Substitutions in a minibinder against a Corallococcus WGR domain-containing protein

The starting design was a 94-residue minibinder directed at a WGR domain-containing protein from Corallococcus, possibly a single domain of it. All structures and outcomes here came from prediction, and none was measured.

Target sequence: MSHFLANEALRSVVLYHPKPTEGWRYAVYTRKGGILDGRLLDSTPSTSFDEAQARMEQKLVELFGRPSTLRWEETSPGWWTGEALDGEA

Starting design: DFIEKLIKFLLRIARENNFDVREFRDFLGSKNRDELLAFIARFLRDELSKLLGIDEPEFLISPKKDNKFRIILKAEDGTEYEYDVELDDIEELQ

In silico complex, binder last:
Amino acid sequence: MSHFLANEALRSVVLYHPKPTEGWRYAVYTRKGGILDGRLLDSTPSTSFDEAQARMEQKLVELFGRPSTLRWEETSPGWWTGEALDGEA
Amino acid sequence: DFIEKLIKFLLRIARENNFDVREFRDFLGSKNRDELLAFIARFLRDELSKLLGIDEPEFLISPKKDNKFRIILKAEDGTEYEYDVELDDIEELQ
Repeated sequence: MSHFLANEALRSVVLYHPKPTEGWRYAVYTRKGGILDGRLLDSTPSTSFDEAQARMEQKLVELFGRPSTLRWEETSPGWWTGEALDGEA
Repeated sequence: DFIEKLIKFLLRIARENNFDVREFRDFLGSKNRDELLAFIARFLRDELSKLLGIDEPEFLISPKKDNKFRIILKAEDGTEYEYDVELDDIEELQ
């Protein structure tokens, strides 16, 4: 989806493995309450978080049409949350 | 609020489909709000994918006014399925 969220403001992103045998999935949250669920199609169970993070941020540019700055934290084992720095609530 | 109502609605659906409520409750207690929403969104996607016969769609939920939501599923071949949904049963979850 090219620029699908261009008129939205990023709030946060969750990255995680739904199963140990799957690659990374994401949930993108907008400030007005939108939720986009998807997966990083090029990722595998062995894809590191650093690589998944880089791919996720590239995907966010595609979705929003502009770069995003996020602070990432492992909020529970294997689950990562990126909070938008200029969109933190 | 919208997110609390969505969580309650999904717990009702999980119970009606014989999902183990104790195990689900323990999972909920271990996650923050955004992690819970990620689980809920994936659960909805999985159920809608089964009904529509599509594999691994991208899934968007967009709130609208008055308990209405727009749901978009995008299949791997680029086909988009779009629905406007109303959660009239939110009052039943009170």

The binder's first strand paired with a target strand, Phe59 and Ile61 making backbone hydrogen bonds to target Asp37 and Ile35, while Leu60 rested on target Phe4 and Leu36. Its third helix lay across the target's sheet. There Asp34 formed a salt bridge with target Arg11, Glu35 hydrogen-bonded to target Thr75 and Ser76, and Arg42 met target Tyr16.

Each trial was compared with the template, the best design up to that point. Residues belong to the binder unless labelled as the target's.

1. N32T with F59L was computed to be favorable, and both entered the template. Thr32, in a loop, only grazed target Thr75, much as asparagine had. Leu59 kept the backbone bond to target Asp37 but gave up the ring's packing against it. These contacts did not explain the gain.

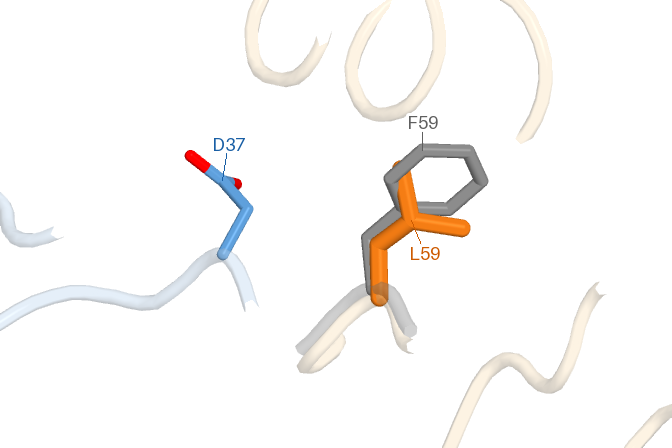
F59L beside target Asp37, with the old side chain gray, the new one orange and target residues blue. These views use one predicted model apiece and draw its polar contacts as dashes; some don't hold up in repeat predictions, and the text doesn't count them.

2. L59I and L60V gave a predicted loss. Ile59 added packing on target Asp37, and Val60 still reached target Phe4 and Leu36, but salt bridges from Arg45 and Glu56 disappeared. The shorter valine may have filled its hydrophobic site less well.

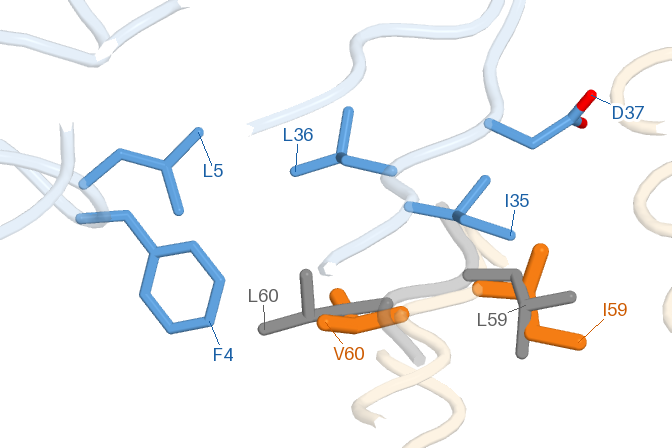
L60V and L59I with target Phe4, Leu5, Ile35, Leu36 and Asp37.

3. K5T, L60F and K74I produced a predicted gain and were carried forward. Phe60 retained leucine's partners and extended to target Leu5, Gly34 and Ile35. On the second strand, Ile74 settled against target Phe4, where lysine had held no stable contact, while position 5 stayed clear of the target. Fuller coverage of this nonpolar patch was the likely benefit. The same salt bridges vanished as in trial 2, so their absence alone probably did not explain that loss.

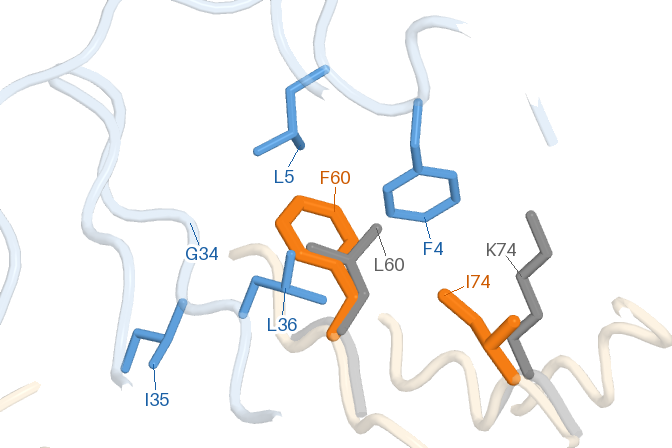
L60F and K74I with target Phe4, Leu5, Gly34, Ile35 and Leu36.

4. The pair R45F and E80D was computed to be unfavorable. Phe45, on the third helix, replaced a like-charge approach to target Arg25 with packing. However, Asp80 lost glutamate's contact with target Met1, and Glu35 lost its bonds to target Ser76, which may have outweighed any relief of repulsion.

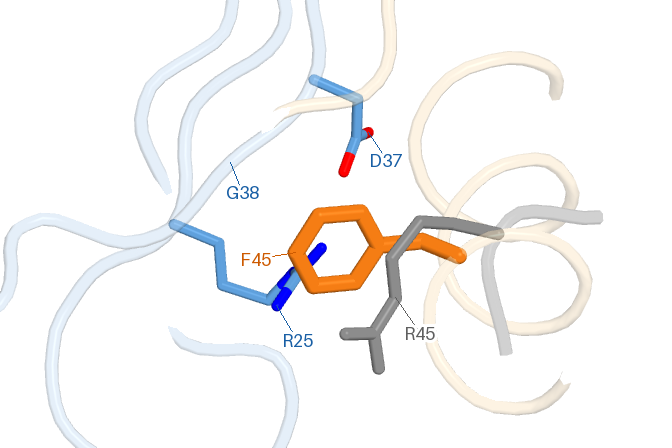
R45F with target Arg25, Asp37 and Gly38.

5. E35D, E58S and E92D made no appreciable predicted difference, so the template stood. The shorter Asp35 held target Thr75 and Trp79 but no longer bonded to Ser76. Ser58 exchanged a hydrogen bond to target Tyr26 and a salt bridge to target Lys59 for packing on target Met1. Position 92 remained off the interface.

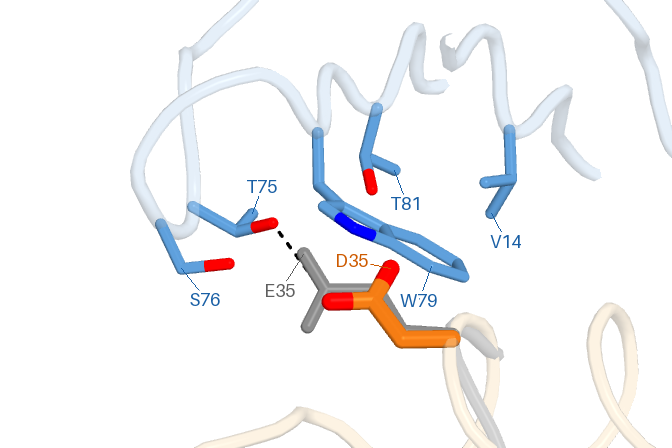
E35D with target Val14, Thr75, Ser76, Trp79 and Thr81.

6. L28R with R42N was computed to be neutral. Neither residue at position 28, on the second helix, engaged the target consistently. Asn42 surrendered packing on target Tyr16 and Pro18 but removed a positive charge beside target Arg25, effects that may have cancelled.

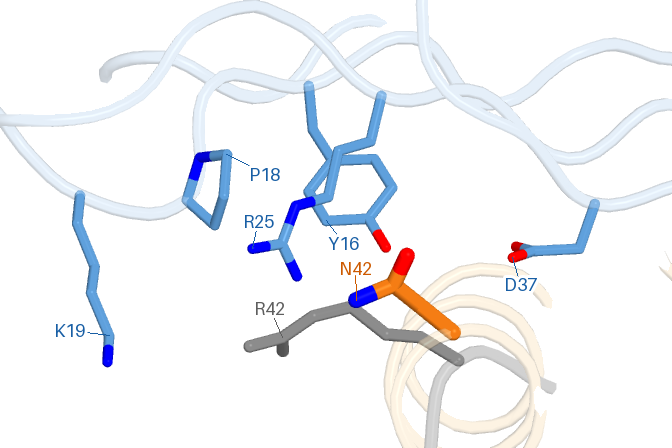
R42N with target Tyr16, Pro18, Lys19, Arg25 and Asp37.

7. A predicted loss followed L59I and P63E. Ile59 again added packing on target Asp37, while Glu63 lost proline's contact with target Gly33. Both trials containing Ile59 had fared worse, suggesting a poor fit, though it was never tested alone.

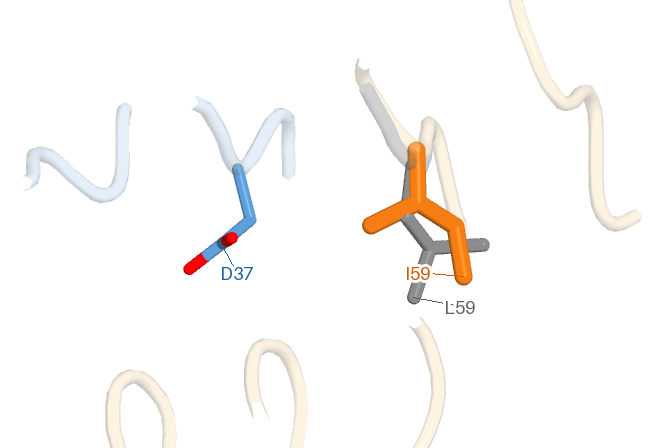
L59I beside target Asp37.

8. A38E, L59W and E80T were computed to be strongly unfavorable. The binder could no longer be placed reliably, so its new contacts were unknown. Ala38 had sat against target Val14 and Tyr16, where a long, charged side chain would plausibly be hard to bury. The bulky Trp59, or the change to Glu80 beside target Met1, could also have contributed.

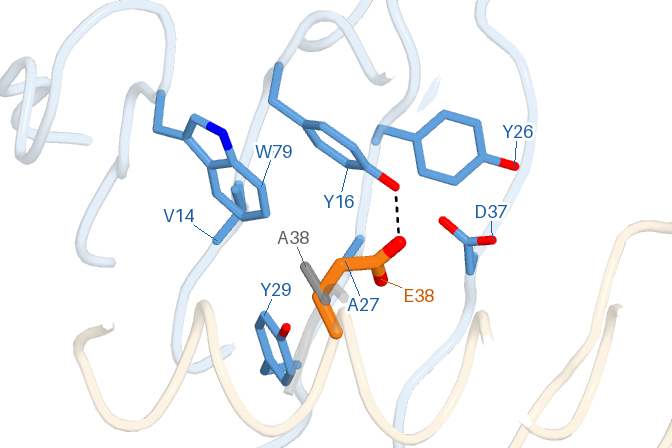
A38E with target Val14, Tyr16, Tyr26, Ala27, Tyr29, Asp37 and Trp79.

9. Combining E58D, L59Y and I61V brought a large predicted loss. The backbone bonds at 59 and 61 survived, and Tyr59 packed on target Asp37. Asp58 lay against target Gly38, without glutamate's links to target Tyr26 and Lys59. Serine had shed those links harmlessly in trial 5, so the contacts left the size of this loss unexplained.

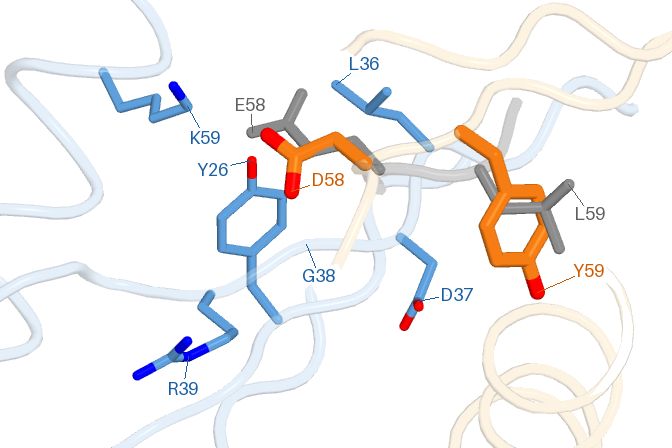
E58D and L59Y with target Tyr26, Leu36, Asp37, Gly38, Arg39 and Lys59.

10. E35D together with R42N left the prediction essentially unchanged. Asp35 again fell short of target Ser76. Asn42 left target Tyr16 and Pro18 but hydrogen-bonded to target Arg25 and Asp37, perhaps compensating.

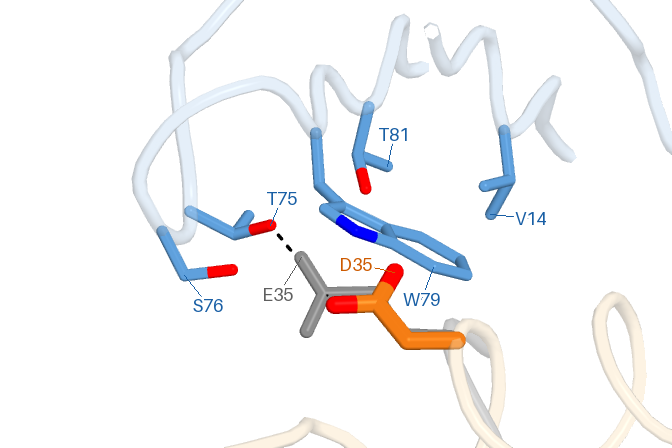
E35D with target Val14, Thr75, Ser76, Trp79 and Thr81.

11. L28R and E58S yielded a predicted gain and joined the template. Ser58 again traded glutamate's polar links for target Met1, which Ile74 now touched too, while Lys31 lost a bond to target Ser76. Arg28 had no lasting target contact. A closer fit around the target's N-terminus may have helped, but each substitution had appeared in a neutral trial, and neither could be credited alone.

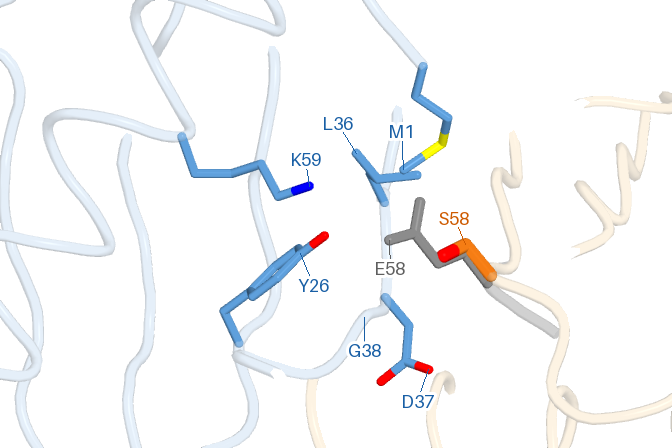
E58S with target Met1, Tyr26, Leu36, Asp37, Gly38 and Lys59.

12. D34P, R42N and S62M proved neutral in the prediction. Pro34, near the start of the third helix, kept a backbone bond to target Tyr29. It lost the links to target Arg11 and Ser12, along with a like-charge approach to target Glu83. Asn42 bonded to target Arg25 instead of Tyr16. Met62 packed on target Gly34, and Arg45 regained its salt bridge to target Asp37, possibly balancing the losses.

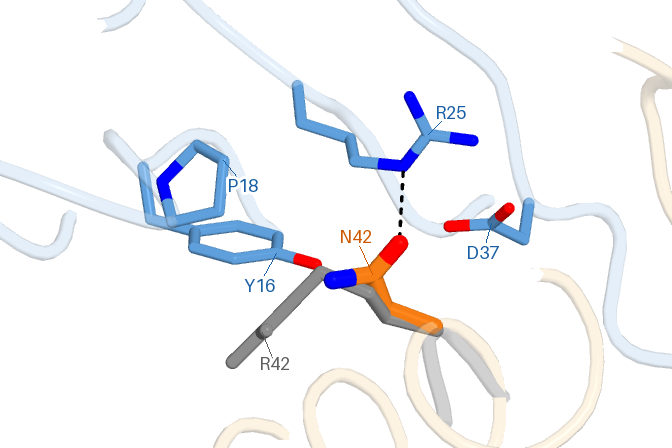
R42N with target Tyr16, Pro18, Arg25 and Asp37.

13. The set I3L, E35D and R42N was computed to be unfavorable. Asp35 and Asn42 gave up bonds to target Ser76 and Tyr16. Position 3 stayed off the target, although nearby Phe2 and Leu6 gained contacts. Since E35D with R42N had been neutral in trial 10, I3L or the changed template may have made the difference.

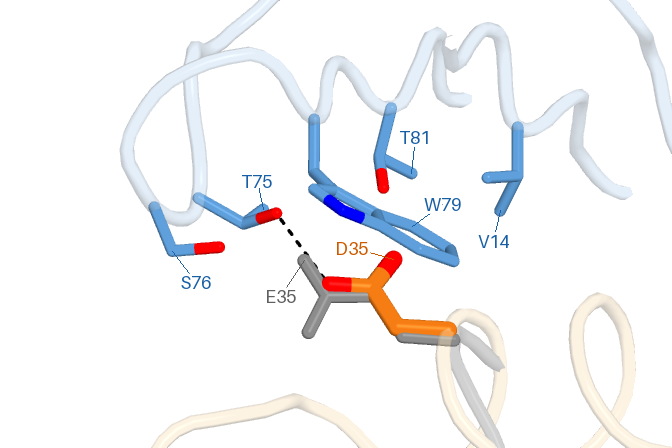
E35D with target Val14, Thr75, Ser76, Trp79 and Thr81.

14. With D34P and E35D, there was neither a predicted gain nor a loss. Pro34 dropped the links to target Arg11 and Ser12, and Asp35 those to target Ser76, which Lys31 picked up. These side-chain bonds therefore seemed individually dispensable.

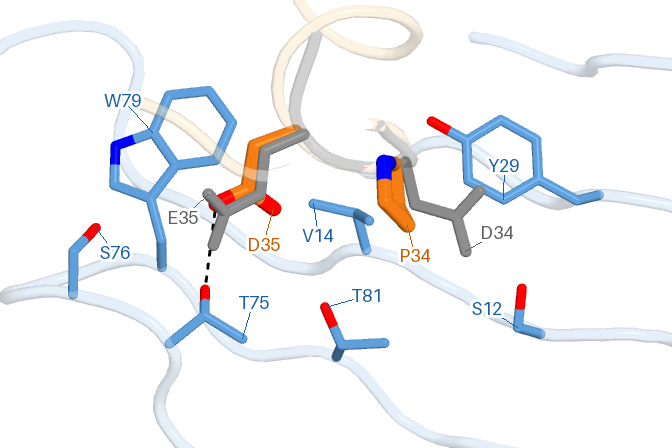
E35D and D34P with target Ser12, Val14, Tyr29, Thr75, Ser76, Trp79 and Thr81.

15. R42V and F60G caused a large predicted loss. Val42 packed only on target Arg25. Gly60, lacking a side chain, merely brushed target Phe4, Ile35 and Leu36, and Ser58 left target Met1. Because shortening Arg42 to asparagine had usually been tolerated, the emptied hydrophobic site was the likelier cause. Glycine may also have weakened the strand.

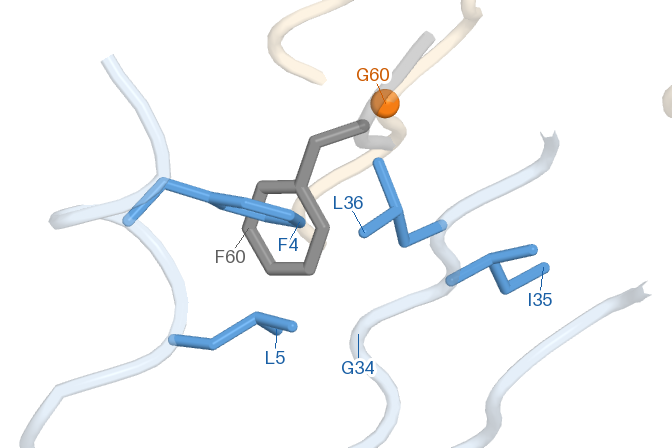
F60G with target Phe4, Leu5, Gly34, Ile35 and Leu36.

16. S30V, L37V and F60L were computed to be markedly unfavorable. Val30 lost serine's faint touch on target Ser76, Val37 still packed on target Tyr29, and Lys31 and Glu35 lost contacts with target Trp79 and Ser76. Leu60 retreated to target Phe4 and Leu36, reversing the spread seen in trial 3. This again suggested that the site preferred a large ring.

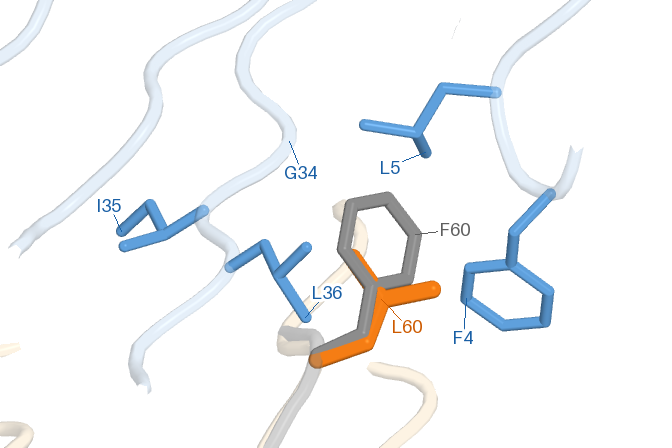
F60L with target Phe4, Leu5, Gly34, Ile35 and Leu36.

The best design was the template from trial 11, carrying K5T, L28R, N32T, E58S, F59L, L60F and K74I. It was computed to be far more favorable than the start, with a confidently modelled interface.

Final design: DFIETLIKFLLRIARENNFDVREFRDFRGSKTRDELLAFIARFLRDELSKLLGIDEPSLFISPKKDNKFRIILIAEDGTEYEYDVELDDIEELQ

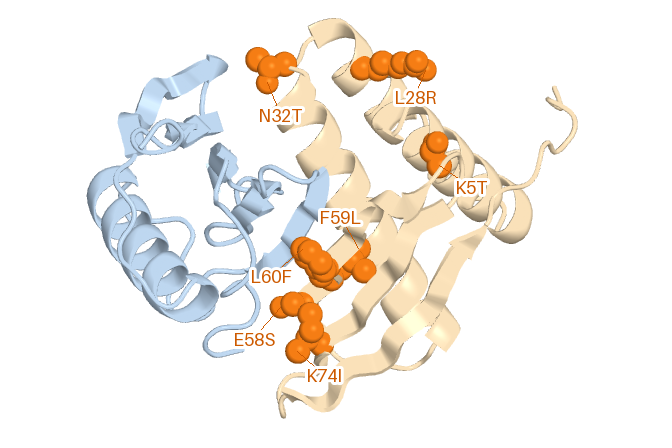
The final complex, with the target pale blue, the binder pale orange and the side chains that differ from the start as orange spheres.

Although no substitution was tested alone, the predictions favored a binder that paired with target Ile35 and Asp37 through the backbone at 61 and 59, and covered the patch around target Met1, Phe4, Leu5 and Leu36. That meant phenylalanine at 60, supported by hydrophobic isoleucine at 74 and small serine at 58. Leucine suited 59, whereas isoleucine, tyrosine and tryptophan appeared only in losing designs. On the third helix, the predictions favored keeping a small Ala38 against target Val14 and Tyr16, with Leu37 on target Tyr29. Positions 34, 35 and 42 were more forgiving, often accepting proline, aspartate and asparagine respectively. The main things to avoid were a smaller side chain at 60 and, less certainly, a large charged one at 38.